# Reshaping a minibinder for an Rrf2 family regulator

The target is an Rrf2 family transcriptional regulator from a Phycisphaerales bacterium: MLSQTTEYALRAMACLAQSPDALTPTPELAKKTDVPPNYLAKVLQQLSAADLITGRRGVGGGYRLSRTPAEIRFADVINAVSPIRRFDTPPSAEGVDSQSLGALYTRLDDAAKSVVDVCSKATLADVVSTVRGSAPMGNHQATTNNGRPDGWGSAANIGA

The starting design is an 86-residue helical minibinder: PPPRFRDLSPAERIEVIVEHLNALPPEALLVIFEALEDGPRAARRRIERMARSGSPVGRAAAEFLAEFPEDEQEEVLRELDRLARR

Backbone model:
């Protein structure tokens, strides 16, 4: 989906959006988000530098959103920590069909644009509303998606 | 016996990778390329973690890797990383 840095940033922001008027201490945020603490520290610095969160030191300190959840788009978070890259310039490789690489990169770039479009419309308020209104998925392991590529067969056995 | 991935020429490696990537949904392609930002070992770990969490996109990315023997999966990602950085 998104980069690891962006995924962690969105977890942190969604957690803060659940209690927008309260400061959340960094250790509590790491626990609630399951983000590695040193990675979280990096993410929080980037979010603070983009004015998306505000920190307070000392006893009772922590972080909170700088704006309401409805005023923070997913794109604001993404651009603060790891903007989605475009894939509109395919590489070349000697002996490899340039149309195949071009076709692959067209599909990849279309996916990237799709994500950017969604993130430009969605806000943190949408996540808060969804989390509050959603029941937990009770049968997570029963969801099976067989996405194996059908044209792989002989290459899949290389190196076994 | 078919040649191992590590014994393929650079062009052959890329062709095999592209063939298998072309079978994936676009969302899984994006996951793989974004995971590579932190390098091939980190990308492998992230794809495996996403698949364990039940993400359909993460499972598709993990099934791409599973088409290769486990002892070659990191090298497959390393070759893709080299291509993507050109």
């Amino acid at each position: 989906m998104l980069s690891q840095t962006t995924e962690y940033a969105l977890r942190a922001m969604a957690c803060l959006a659940q209690s927008p008027d309260a400061l959340t201490p960094t250790p509590e945020l790491a626990k609630k988000t399951d983000v590695p603490p040193n990675y979280l520290a990096k993410v929080l610095q980037q979010l603070s530098a983009a004015d998306l969160i505000t920190g307070r030191r000392g006893v009772g300190g922590g972080y909170r959103l700088s704006r309401t959840p409805a005023e923070i788009r997913f794109a604001d978070v993404i651009n603060a920590v790891s903007p989605i890259r475009r894939f509109d310039t395919p590489p070349s490789a000697e002996g490899v069909d340039s149309q195949s690489l071009g076709a692959l990169y067209t599909r990849l770039d279309d996916a990237a644009k799709s994500v950017v479009d969604v993130c430009s419309k969605a806000t943190l308020a949408d996540v808060v509303s969804t989390v509050r209104g959603s029941a937990p998925m009770g049968n997570h392991q029963a969801t099976t998606n067989n996405g194996r590529p059908d044209g792989w067969g002989s290459a899949a056995n290389i190196g076994a | 016996p078919p040649p191992r991935f590590r014994d393929l020429s650079p062009a052959e490696r890329i062709e095999v990778i592209v063939e298998h990537l072309n079978a994936l949904p676009p969302e899984a392609l994006l996951v793989i390329f974004e995971a590579l930002e932190d390098g091939p070992r980190a990308a492998r770990r992230r794809i495996e973690r996403m698949a364990r969490s039940g993400s359909p996109v993460g499972r598709a990315a993990a099934e791409f890797l599973a088409e290769f023997p486990e002892d070659e999966q990191e090298e497959v990602l390393r070759e893709l990383d080299r291509l993507a950085r050109r």

The site includes a target helix bearing L104, R107 and L108, the preceding loop around F87, P91 and V96, and the target's N-terminus. Binder helices 1 and 2 lie against that helix and loop, helix 3 meets the N-terminus, and helix 5 reaches P91.

All structures and outcomes here are computed rather than measured. Each variant is compared with the parent sequence, meaning the best design so far, and every replacement is in the binder.

## The central contacts and the target loop

The variant L30A/R49E underperforms the parent sequence by a wide margin in silico. In the parent, L30 on helix 2 nestles among target F87, L108, A111, A112 and V115, while R49 on helix 3 only grazes Q4. The variant yields no reliable pose. Alanine probably leaves the hydrophobic patch underfilled, although the charge reversal may also contribute.

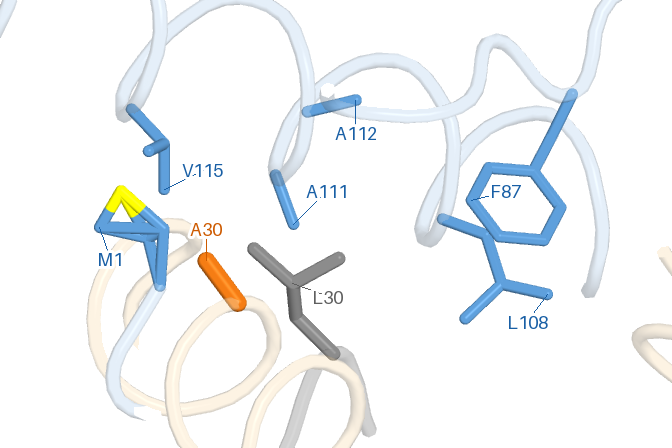
L30A is shown with the old side chain in gray, the new one in orange, and target residues including F87, L108 and A112 in blue. In every panel, a dashed line is a polar contact in that particular model; some don't hold up in repeat predictions, and the text doesn't count them.

E67V/L83D is expected to reduce affinity sharply. Binder E67, on helix 4, has no lasting target contact, but L83 on helix 5 rests against target P91. A charged aspartate is plausibly a poor partner for that nonpolar ring, though the complex is too uncertain to show this.

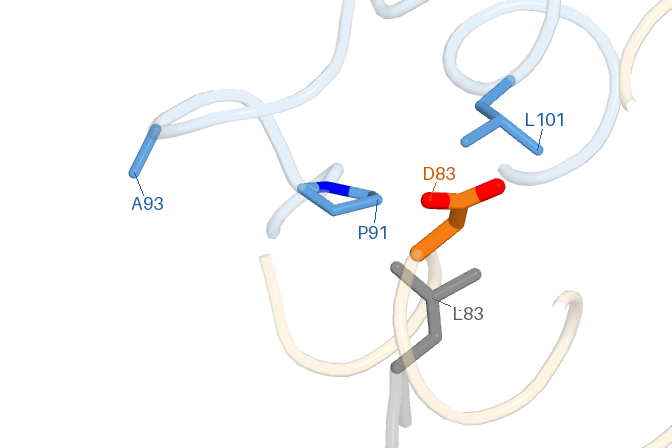
L83D is shown with target P91, A93 and L101.

With E19A/L24F, the design falls far behind in silico and cannot be placed with confidence. E19 on helix 1 does not steadily engage the target, and L24, in the following loop, hydrogen-bonds to target R107 through its backbone. Phenylalanine could make the same bond, so the contacts leave the loss unexplained.

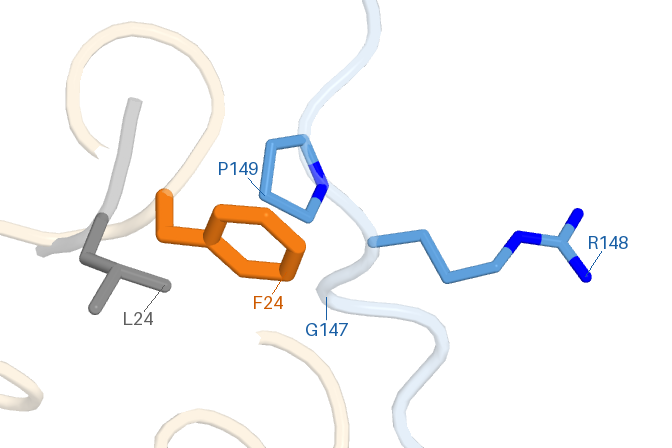
L24F is overlaid on the parent pose near target G147, R148 and P149.

E72R/L83V, both on helix 5, underperforms in silico. Position 72 has no consistent partner before or after. The binder shifts, and V83 meets target A93 and L101 instead of P91, suggesting that leucine's reach matters as well as its nonpolar character.

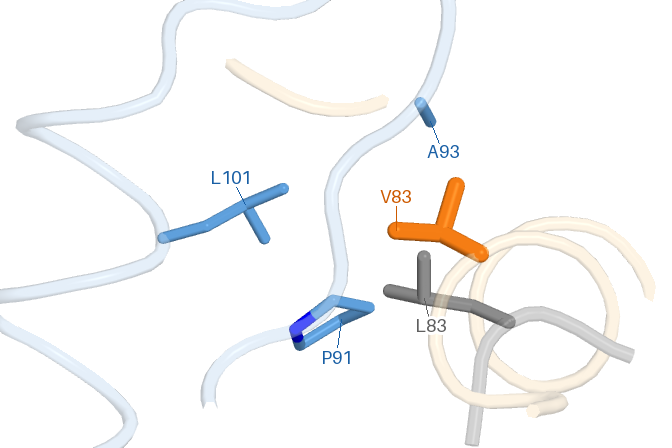
L83V appears beside target P91, A93 and L101.

Pairing the replacements L24F/D71E is expected to reduce affinity greatly, and no dependable pose emerges. Binder D71, on helix 5, lacks a steady target contact, and its replacement is conservative. Two large losses now share L24F, so the aromatic ring may disturb the loop that presents its backbone to target R107. The starting design remains the parent sequence.

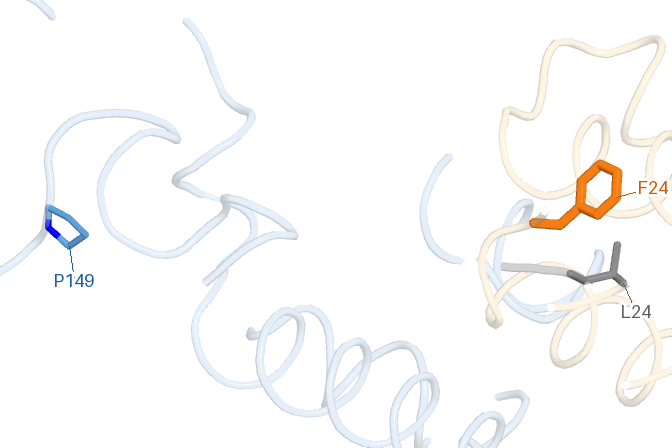
L24F is drawn with target P149.

## The target's N-terminus and nearby loop contacts

L29A/R46F outperforms the starting design in silico and becomes the parent sequence. On helix 3, R46 forms a salt bridge with target E7 and a hydrogen bond to the backbone of L2. F46 trades these for packing along target M1 through Q4. On helix 2, shrinking L29 gives up contact with target L104 and R107, leaving only a light touch on L108.

The binder also repositions. Its V18 gains target S100 and L101, and its N22 bonds to the S100 backbone, while its L30 loses L108. A broad ring at one end of the site and less bulk at the other may let helix 1 settle more closely, but neither replacement can be credited alone.

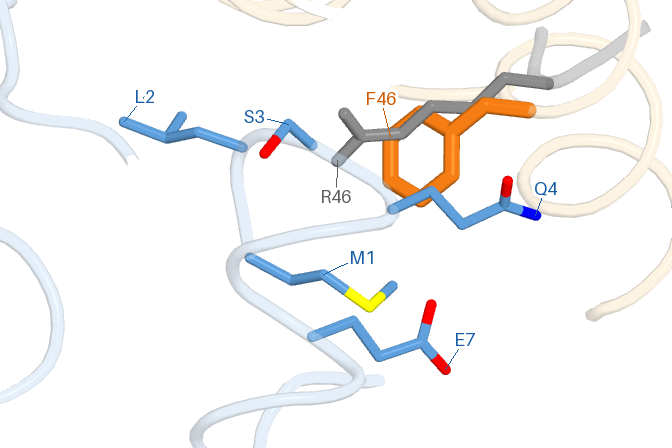
R46F is shown with target M1 through Q4 and E7.

A steep drop in affinity is predicted for A11D/E15M, both on helix 1. In the parent, A11 lies against target G95, while E15 touches V96 and hydrogen-bonds to the D97 backbone. The variant has no trustworthy pose. Methionine cannot reproduce a carboxylate's hydrogen bonding, and aspartate may be costly to bury against glycine.

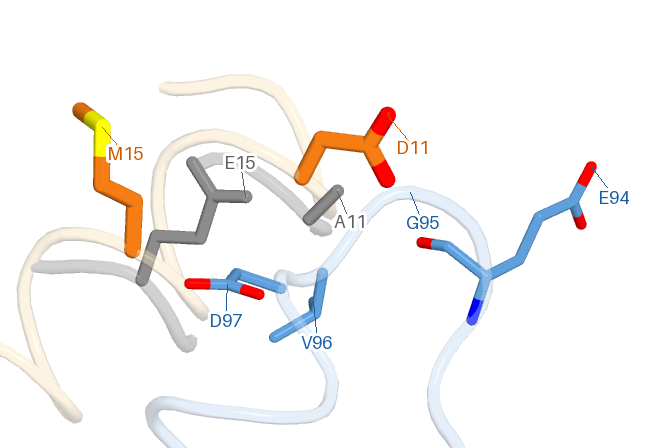
A11D/E15M is overlaid on the parent pose beside target E94 through D97.

A11V/E34Q is expected to enhance affinity, and both replacements are carried forward. V11 keeps the contact with target G95. On helix 2, Q34 retains the packing that E34 makes on target I84, loses L2 and adds a hydrogen bond to the R85 backbone. Binder F46 also picks up target E7. Unlike a carboxylate, an amide can donate a hydrogen bond, which may suit this loop, though valine's extra nonpolar surface could also help.

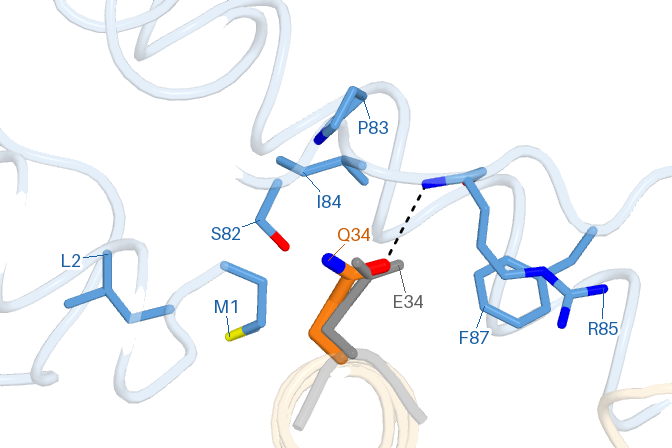
E34Q appears with target residues including L2, I84 and R85.

## Along the target helix

N22A/P25Y underperforms the new parent sequence severely in silico, leaving the binder's placement uncertain. N22 on helix 1 hydrogen-bonds to target S100 and R107 and leans on L104, whereas P25 in the next loop merely brushes R107. Losing the amide's bonds is a likely cause, although removing proline could also loosen the turn.

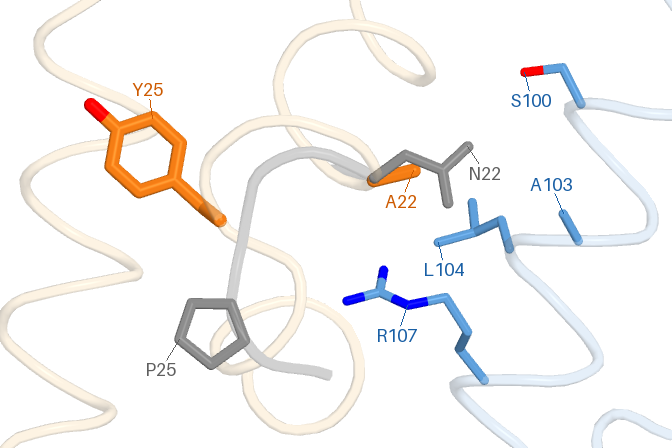
N22A/P25Y is overlaid on the parent pose with target S100, L104 and R107.

For F33W/L83Q, the expected reduction in affinity is large. F33 on helix 2 fits among target F87, Y105 and L108, and binder L83 covers P91. No convincing complex is predicted. Tryptophan may be too large for that hydrophobic cluster, glutamine may pack poorly against proline, or both.

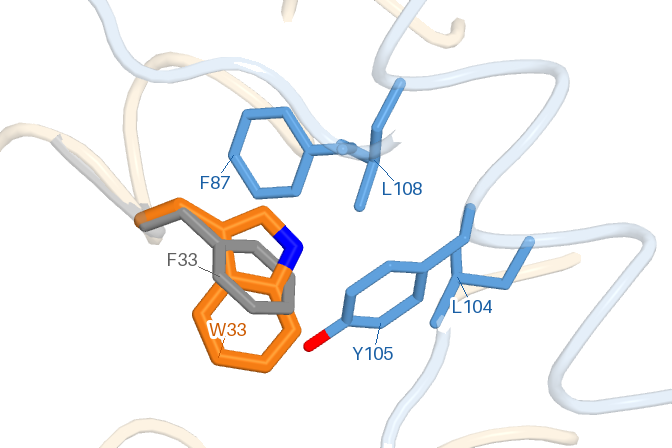
F33W is overlaid on the parent pose among target F87, Y105 and L108.

The variant N22W/S53Y underperforms in silico. W22 spreads over target A103, L104 and R107 and keeps its backbone bond to R107, but the side-chain hydrogen bonds disappear. Binder V18 also loses target S100, and binder F33 loses Y105. Position 53 on helix 3 forms no stable contact either way, which suggests that added packing does not repay the lost polar bonds.

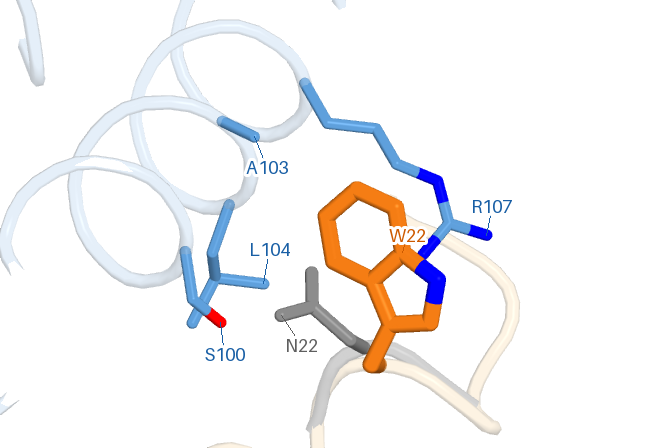
N22W is shown with target S100, A103, L104 and R107.

## The rim and helices 1 and 2

R49K/S55D performs about level with the parent sequence in silico and is not adopted. K49 preserves arginine's salt bridge with target E7, remains near the like-charged R11 and adds a hydrogen bond to Q4. Loop position 55 loses a faint contact with target G151, and binder F46 loses E7. The conserved charge and offsetting small changes may account for the tie.

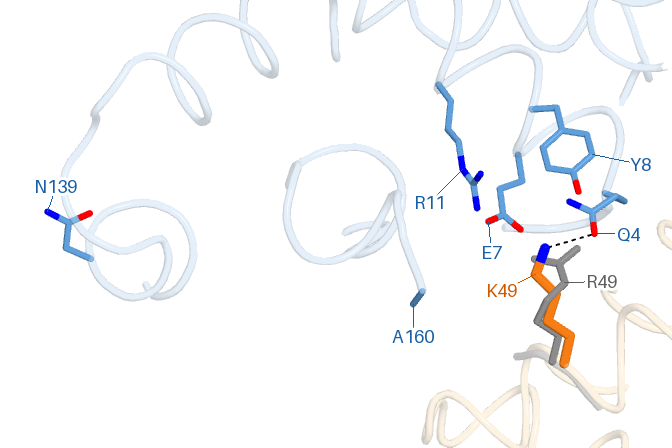
R49K appears with target residues including Q4, E7 and R11.

N22L/L30S is expected to reduce affinity drastically, with no well-defined pose. Leucine cannot make asparagine's side-chain bonds to target S100 and R107, and serine offers little to the nonpolar F87, A111 and A112. Both readings agree with earlier variants, but the two effects cannot be separated.

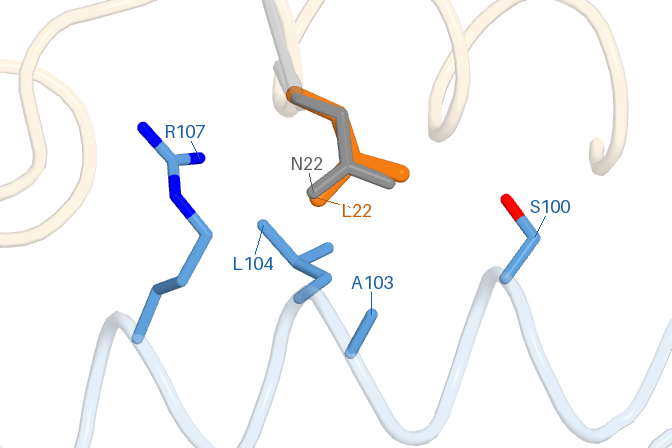
N22L is overlaid on the parent pose near target S100, L104 and R107.

With P25E/P26M, the design underperforms in silico. E25 loses proline's light touch on target R107, while M26, at the start of helix 2, adds L104 and L108 to that position's R107 contact. Meanwhile, binder V18 loses target S100 and L101, and binder N22 loses its bond to the S100 backbone. The prolines may hold the turn in a shape that keeps helix 1 seated.

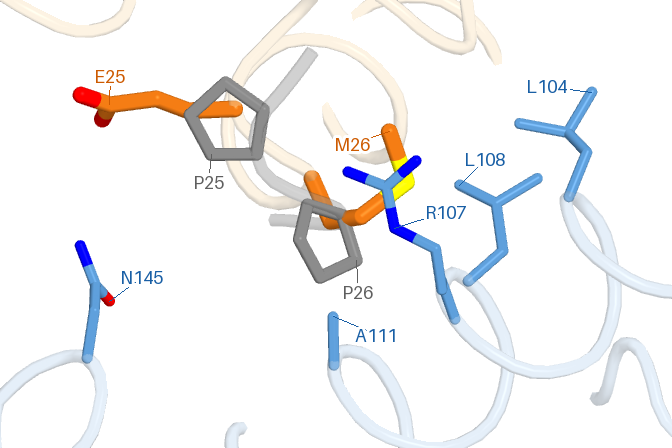
P25E/P26M is drawn with target residues including L104, R107 and L108.

Lower affinity is predicted for V11L/A35G. L11 reaches target V96 as well as G95, position 35 on helix 2 still skims L2 and S3, and binder L30 and V31 gain target L2. These added contacts do not explain the decline. One possibility is that glycine destabilizes helix 2.

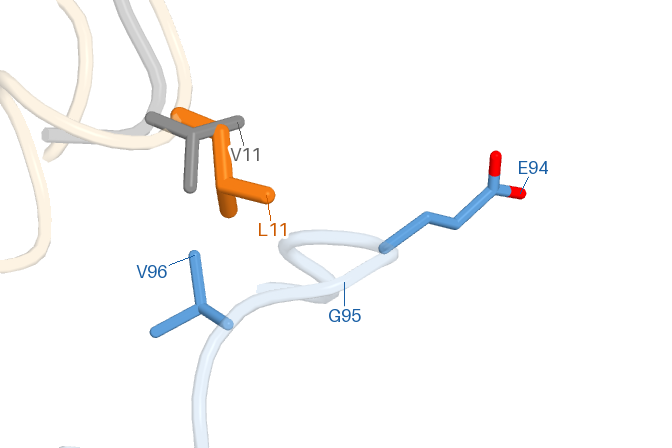
V11L is shown beside target E94, G95 and V96.

## The whole interface

The best design carries A11V/L29A/E34Q/R46F, has a confidently predicted interface and far outperforms the start in silico: PPPRFRDLSPVERIEVIVEHLNALPPEAALVIFQALEDGPRAARRFIERMARSGSPVGRAAAEFLAEFPEDEQEEVLRELDRLARR

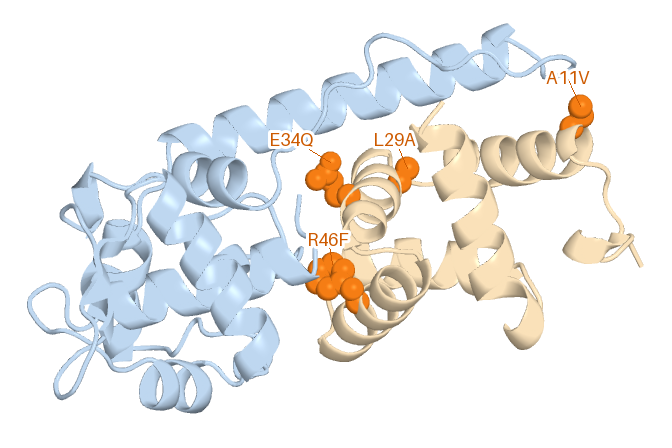
The final complex shows the target in pale blue and the binder in pale orange, with the side chains of A11V/L29A/E34Q/R46F as orange spheres.

The predictions favor a hydrophobic center, with binder L30 and F33 against target F87 and the adjacent helix, V18 and L21 against L104, and leucine at 83 reaching P91. Around it they favor amides: N22 for target S100 and R107, and Q34 for the R85 backbone. Q34 is supported only together with V11, just as the aromatic F46 on the target's N-terminus is supported only together with the small A29. Either arginine or lysine at 49 appears able to pair with target E7.

Because the replacements come in pairs, the cautions are inferences. The predictions argue against shrinking binder L30, enlarging F33, removing the N22 amide, or making position 83 shorter or polar. They also disfavor phenylalanine at 24 and replacing the prolines at 25 and 26. Extra contacts alone are a poor guide, especially when they cost helix 1 its hydrogen bonds to the target.